# Antibody Fv variants against a nuclear transport factor 2 family protein

The target was a nuclear transport factor 2 family protein from the Terrabacteria group.

Target sequence: MRRARGRDRAAQRHRRGLPGGCLVSETAPAELTREDREELVALGHAYAFAADARDFEGFAALFTPDGVLIPSRGRYDGREAIAKGVSGLRRYDRTYHFVGQSRFWVEDGVVRGETYCIAHHFTETEDEGTRDRVMYIHYRDVYARHEGAWRFAHRELGVVWAGQEDKPDGPS

Starting Fv, with heavy (HC) and light (LC) chains each numbered sequentially: VH: QVQLQESGPGLVKPSQTLSLTCSFSGFSLSEDDTAVGWIRQPSGKGLEWLAYIDWENIKKYNPSLKSRLTISKDTSKNQVSLKITSVTAADTAVYFCAREEPPASGYWGQGTLVTVSS VL: DIQMTQSTSSLSASVGDRVTITCRASQRIGLFLAWYQQKPGKAVKLLIYYGSKLQSGVPSRFSGSGSGTDYTLTISSLQQEDFATYFCQQSLSSPPTFGQGTKLEIK

Structure prediction before any mutation:
């Protein structure tokens, strides 16, 4: 498999490495196999499933022990902070993360990727039915192997657009 | 320098509505991504979480009391209010407000005693 | 609701003692456990959050441990100001729920 898209992004890479404190325990491969790419897609899906299932410890385990999650505001370093941070989703009655396209490449020995997502956050209101906060998300990721599996070393959430609307009677 | 202070009626008759106000400083629900909640403690007993309201006006209530509780905020005054309808002697307690930062309540007021008595 | 049980309601100890206070959840709560200290006439104080993390300004003689369903607050060398009531709290599931409290008294 060619890394043509990785080369297309080489001019955009200006800071090397991961933010401080990230434990990237394994050397990145020179290229990603088909199996690697399938596993990285599945990792992105597992993130969405764990968040929506409120499995916050399972969510944090998708990161390396020193992994970093950067939401639209703040920063969580390490699995404990990540579990605490994502537990904030309990302010919503339900969430739905719809994961879109992903792509992955190797750049200067670092495995990177990006993933699109549309996330819905539902809240029952007192007298207006269900409120839906919709976020259009562009994840920017770094991956590393840990204990024989691909994990997030770093995930940064970029908000492309966010909006909110009241909906007639939501799920119940 | 986060501070919270409860105020309430002290004494309420059964079947009436109990109204409480939390006034706070050192943060705001318009500029900070945080929440204010209410917890109560009957004399010599444990703590019971009641409700919270956050910066986006998302409200959560203890399900066992939800039909009787109403929480609201006045962001311009840095105040959060709680109403409890149809009170009985079981609602006699010290009432606390706290700044809630999931998964914990990091800053609490000193509490205000409310007695429900004929 | 997740029930939190502190099996000991009262515990006597002397200054300098090592004290442990236990808390059990009715189901697994992972690291979503906090410990609070309450003294009469004072605001409740958060000591430990997220199972074992020490709140800013809390003395290092306090520590939290445990996971799953069983949790412990430890005071390594009891001081005069530590005589108080201690509550655990789970925050995994709504509503957040508290243990009944353990009152630590001077012996």

All structures and effects on binding described here were predicted by computation, not measured.

## Variant 1: LC p.Leu92His

Histidine replaced LC Leu92 in CDR-L3, which lay against target Phe56 and hydrogen-bonded through its backbone to target Arg90. The variant scored level with the starting design, which remained the template.

LC His92 only grazed target Arg90, while HC Tyr61 settled against target Glu126. The leucine's contacts appeared dispensable or replaceable in this background.

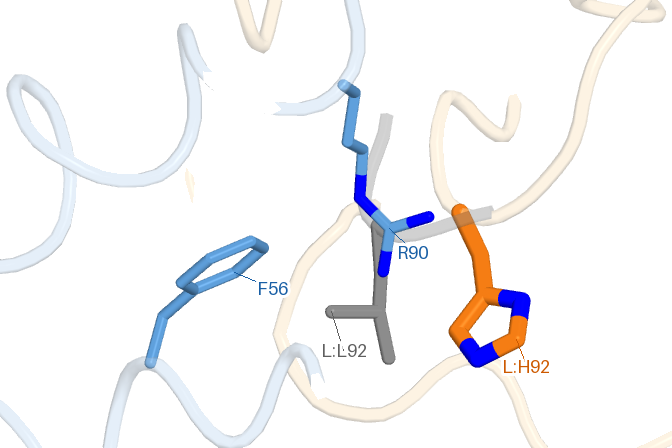
LC p.Leu92His beside target Phe56 and Arg90, with the old side chain gray, the new one orange and target residues blue. Here and below, any dashes link polar atoms that lie close in one sampled model; some don't hold up in repeat predictions, and the text doesn't count them.

## Variant 2: HC p.Trp55Glu + LC p.Lys53Arg

HC Trp55 in CDR-H2 had rested on target Arg91, and LC Lys53 in CDR-L2 had formed a salt bridge with target Glu80. Changed together, they scored far below the template and were not kept.

The complex could not be modelled reliably, leaving the new contacts unknown. Removing an aromatic surface from the arginine was a plausible cause, but the two effects could not be separated.

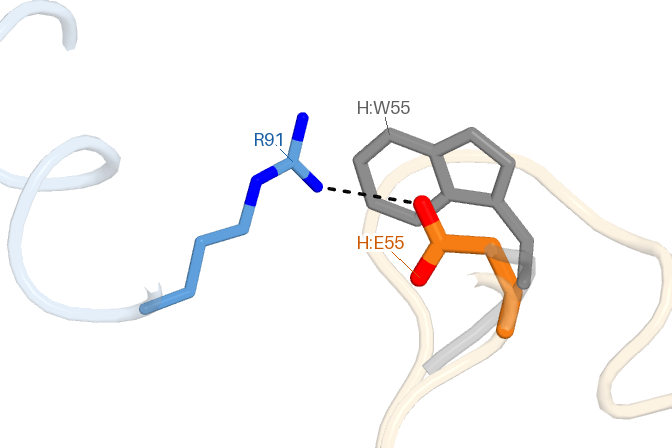
HC p.Trp55Glu with target Arg91.

## Variant 3: LC p.Leu92Val

LC Leu92, the neighbor of target Phe56 and Arg90, was shortened to valine. The result was about even with the template, which stayed unchanged.

LC Val92 no longer reached target Phe56 and made only marginal contact with target Arg90. As with histidine, this suggested that the starting interface depended little on the leucine.

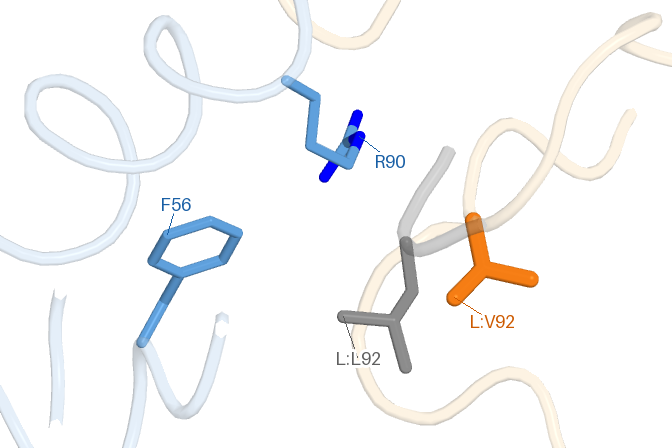
LC p.Leu92Val with target Phe56 and Arg90.

## Variant 4: LC p.Ser94Phe

Phenylalanine replaced LC Ser94, a CDR-L3 residue without persistent target contact. This variant scored above the template and took its place.

LC Phe94 lay against target Arg90, and HC Lys66 in the framework gained a salt bridge to target Glu124. An aromatic ring offers arginine a broad surface that serine lacks, which may have accounted for the gain.

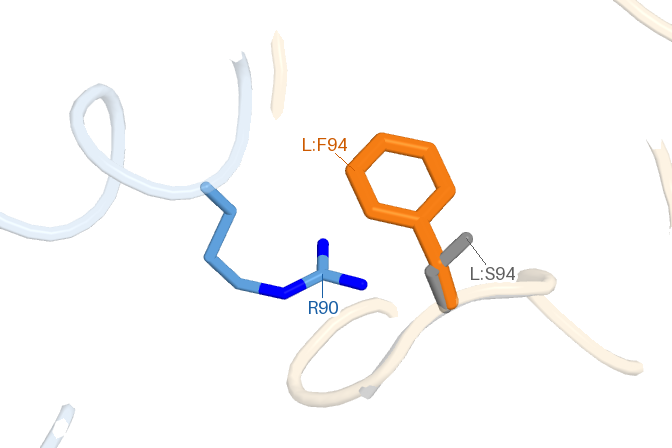
LC p.Ser94Phe with target Arg90.

## Variant 5: HC p.Pro102Asn

HC Pro102 in CDR-H3 had only brushed target Lys84. With asparagine there, the design scored above the template, and the change was carried forward.

HC Asn102 hydrogen-bonded to target Ser87 and Arg90, and to target Lys84 through bonds involving each residue's backbone. LC Leu31 lost its backbone hydrogen bond to target Glu57. Unlike proline, asparagine can donate hydrogen bonds from both backbone and side chain, which probably suited this polar face of the target helix.

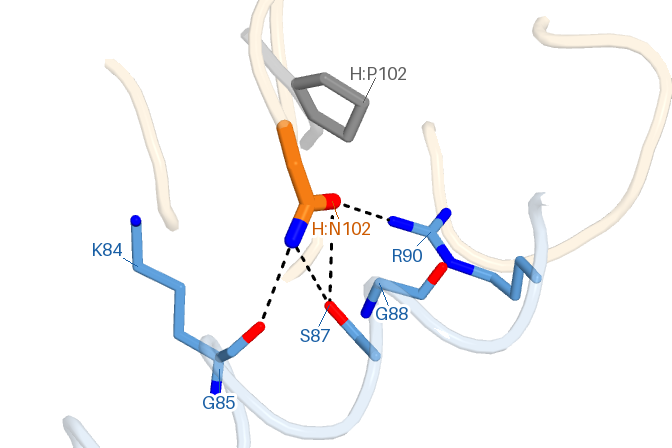
HC p.Pro102Asn with target Lys84, Gly85, Ser87, Gly88 and Arg90.

## Variant 6: HC p.Pro103Met + LC p.Pro96Leu

HC Pro103 in CDR-H3 had leaned on target Lys84, whereas LC Pro96 in CDR-L3 had no regular target partner. The double replacement scored above the template and became the new one.

HC Met103 lay along target Arg90, while LC Leu96 still made no lasting target contact. HC Glu31 and HC Asp33 gained contacts with target Arg73, and HC Glu56 hydrogen-bonded to target Tyr92. Contacts from LC Leu31 and LC Tyr50 to target Glu80 were lost, as was that from HC Lys60 to target Arg91. The flexible methionine may have fitted the arginine well, or removing the prolines may have let the loops resettle; neither change could be credited alone.

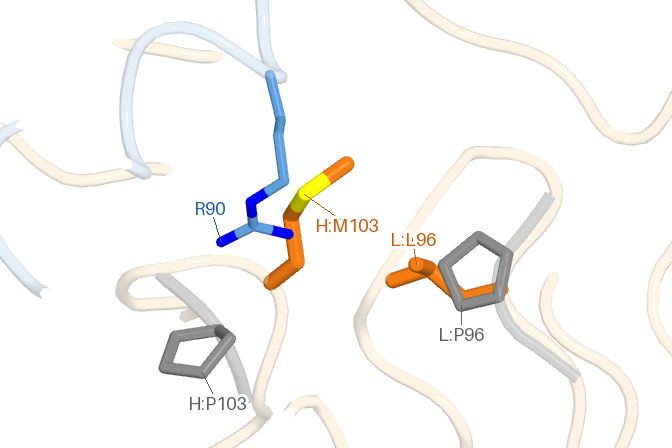
HC p.Pro103Met + LC p.Pro96Leu with target Arg90, the previous binder superimposed on the new pose.

## Variant 7: LC p.Lys53Arg + LC p.Leu92His

In the template, LC Lys53 both lay against target Glu80 and paired with its charge, and the backbone of LC Leu92 bonded to target Arg90. The combined changes scored below the template and were dropped.

LC Arg53 kept the salt bridge without the close packing. LC His92 traded target Arg90 for contact with target Phe56 and a hydrogen bond to the backbone of target Arg54. The heavy chain lost packing at target Arg73, Glu126 and Arg133, possibly outweighing the light chain's gains.

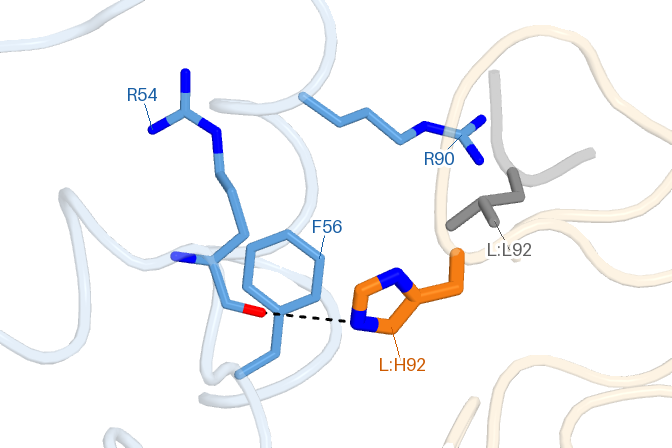
LC p.Leu92His with target Arg54, Phe56 and Arg90.

## Variant 8: HC p.Tyr61Arg

Arginine replaced HC Tyr61 in CDR-H2, which had rested against target Glu126 and hydrogen-bonded to it. The variant scored below the template, so tyrosine stayed.

Despite the nearby acidic residues, HC Arg61 formed no salt bridge and scarcely reached target Glu124. Some contacts with target Arg73 and Arg133 also disappeared. Complementary charge apparently could not substitute for the fit of the tyrosine.

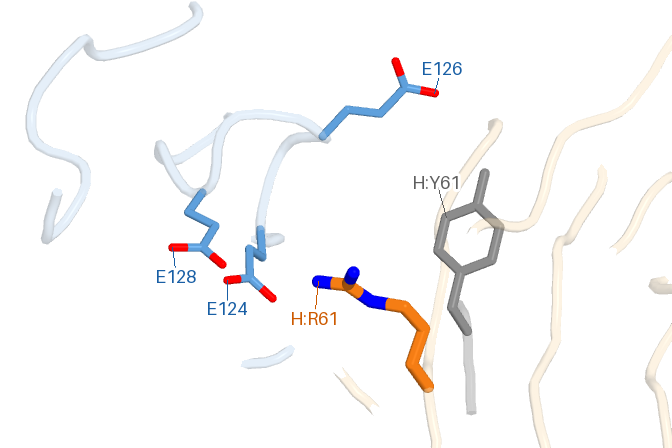
HC p.Tyr61Arg with target Glu124, Glu126 and Glu128.

## Variant 9: LC p.Leu92His

Histidine alone replaced LC Leu92, whose backbone bonded to target Arg90 in the current template. This time the change scored below the template, and it was not retained.

LC His92 met target Phe56 but lost the backbone bond. Although contacts formed elsewhere, including between LC Leu31 and target Glu57, the heavy-chain contacts with target Arg73 and Tyr92 gained in variant 6 were lost. This may explain why a change tolerated in variant 1 was now costly. It also showed that the decline in variant 7 need not have come from LC Arg53.

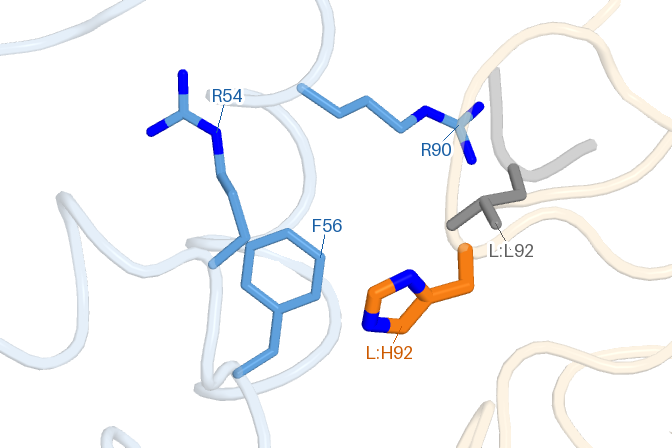
LC p.Leu92His with target Arg54, Phe56 and Arg90.

## Variant 10: HC p.Glu56Asp

HC Glu56 in CDR-H2 had formed a salt bridge with target Arg91, hydrogen-bonded to target Tyr92, and held target Arg133 through packing and a backbone hydrogen bond. The shorter aspartate scored below the template and was set aside.

HC Asp56 formed salt bridges with both arginines but lacked the other interactions. Because the charge was conserved, the reach of glutamate seemed to matter.

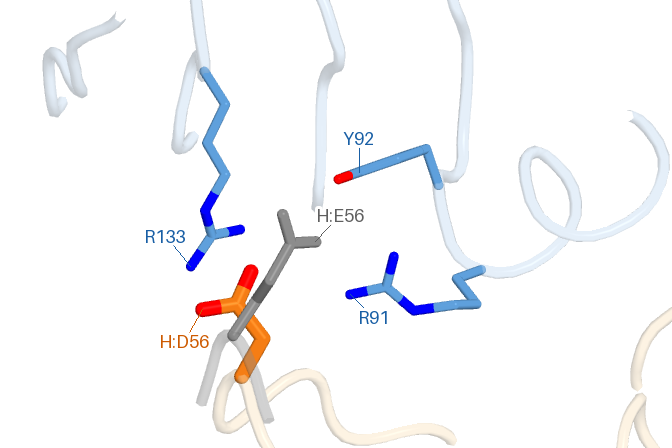
HC p.Glu56Asp with target Arg91, Tyr92 and Arg133.

## Variant 11: HC p.Glu56Arg + HC p.Asn102Asp

These changes reversed the charge of HC Glu56, the partner of target Arg91, Tyr92 and Arg133, and added a charge at HC Asn102, which bonded to target Ser87 and Arg90. The pair scored far below the template and was discarded.

HC Arg56 kept a hydrogen bond to target Tyr92 but brought positive charge close to target Arg91. HC Asp102 formed a salt bridge and backbone hydrogen bond with target Arg90, losing target Ser87. HC Ile58 also came away from target Arg91. Repulsion between the arginines was a likely contributor, although neither change was tested alone.

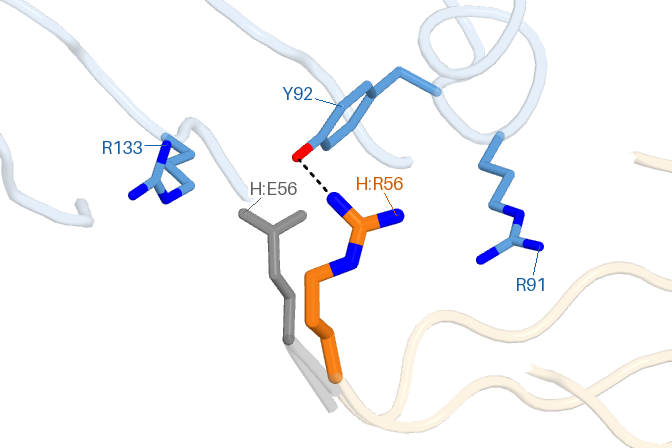
HC p.Glu56Arg with target Arg91, Tyr92 and Arg133.

## Variant 12: LC p.Tyr50Ile

LC Tyr50 in CDR-L2, by now in only slight contact with target Ala83 and Lys84, was changed to isoleucine. Scoring below the template, the variant was not carried forward.

Both LC Ile50 and HC Asn102 gained packing against target Lys84, so the contacts did not explain the decline.

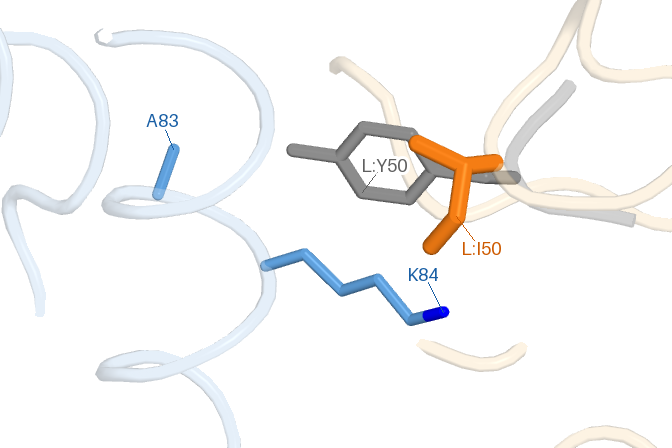
LC p.Tyr50Ile with target Ala83 and Lys84.

## Variant 13: HC p.Ser105Phe

Phenylalanine replaced HC Ser105 in CDR-H3, which had no consistent contact with the target. The design scored below the template, and serine was kept.

HC Phe105 did not engage the target either. HC Glu100 gained a salt bridge with target Arg90, but HC Asn102 lost its hydrogen bonds to target Ser87 and Arg90. The bulky ring may have acted indirectly by reshaping the loop.

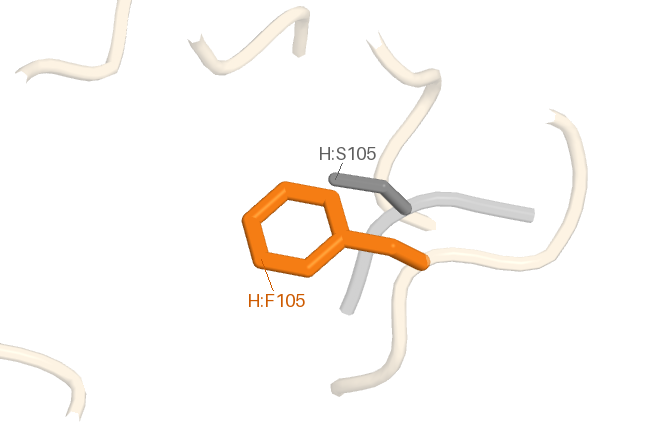
HC p.Ser105Phe, with no target residue near enough to be drawn.

## Variant 14: HC p.Lys60Asn

HC Lys60 in CDR-H2 had formed a salt bridge with target Asp93. Asparagine at this position scored below the template and was not adopted.

HC Asn60 instead hydrogen-bonded to the backbone of target Arg91, and the binder shifted, gaining contacts with target Ser87, Arg90 and Arg133 while losing some with target Arg73 and Tyr92. The lysine's charge pair had probably helped to orient the heavy chain.

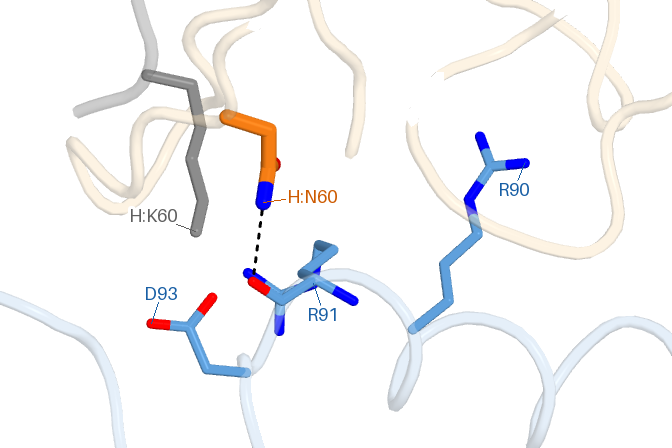
HC p.Lys60Asn with target Arg90, Arg91 and Asp93.

## HC p.Pro102Asn + HC p.Pro103Met + LC p.Ser94Phe + LC p.Pro96Leu

Variant 6, which included the changes from variants 4 and 5, was the best overall. It scored far above the starting design, and its interface was predicted with confidence.

Final sequence: VH: QVQLQESGPGLVKPSQTLSLTCSFSGFSLSEDDTAVGWIRQPSGKGLEWLAYIDWENIKKYNPSLKSRLTISKDTSKNQVSLKITSVTAADTAVYFCAREENMASGYWGQGTLVTVSS VL: DIQMTQSTSSLSASVGDRVTITCRASQRIGLFLAWYQQKPGKAVKLLIYYGSKLQSGVPSRFSGSGSGTDYTLTISSLQQEDFATYFCQQSLSFPLTFGQGTKLEIK

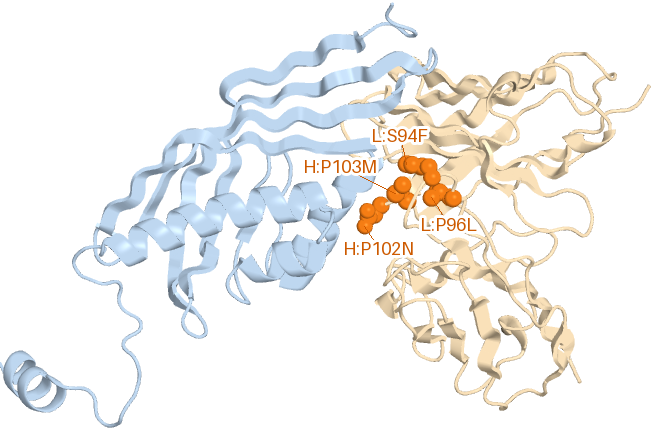
The whole final complex, with the target pale blue, the binder pale orange and side chains that differ from the start as orange spheres.

The predictions favored a binder that surrounded the target's arginines. Target Arg90 was met by a hydrogen-bonding amide at HC Asn102, nonpolar surfaces from HC Met103 and LC Phe32, and the backbones of LC Ser91 and LC Leu92. Aromatic LC Phe94 was also favored, although its contact did not persist in the final model, and HC Met103 was supported only jointly with LC Leu96. Target Arg91 was met by acidic HC Asp54 and HC Glu56, the latter preferred over a shorter acid, with packing from HC Trp55 and HC Ile58. Target Arg73 paired with acidic HC Asp33.

Among the target's acidic residues, Asp93 favored the positive charge of HC Lys60, and Glu126 the ring and hydroxyl of HC Tyr61. HC Lys59, HC Lys66 and LC Lys53 added salt bridges to target Glu126, Glu124 and Glu80, respectively.

The predictions disfavored a bulky ring in place of HC Ser105, isoleucine in place of LC Tyr50 and, in the final background, histidine in place of LC Leu92. The largest predicted losses came from paired changes that included removing the tryptophan beside target Arg91 or placing a positive charge next to that arginine.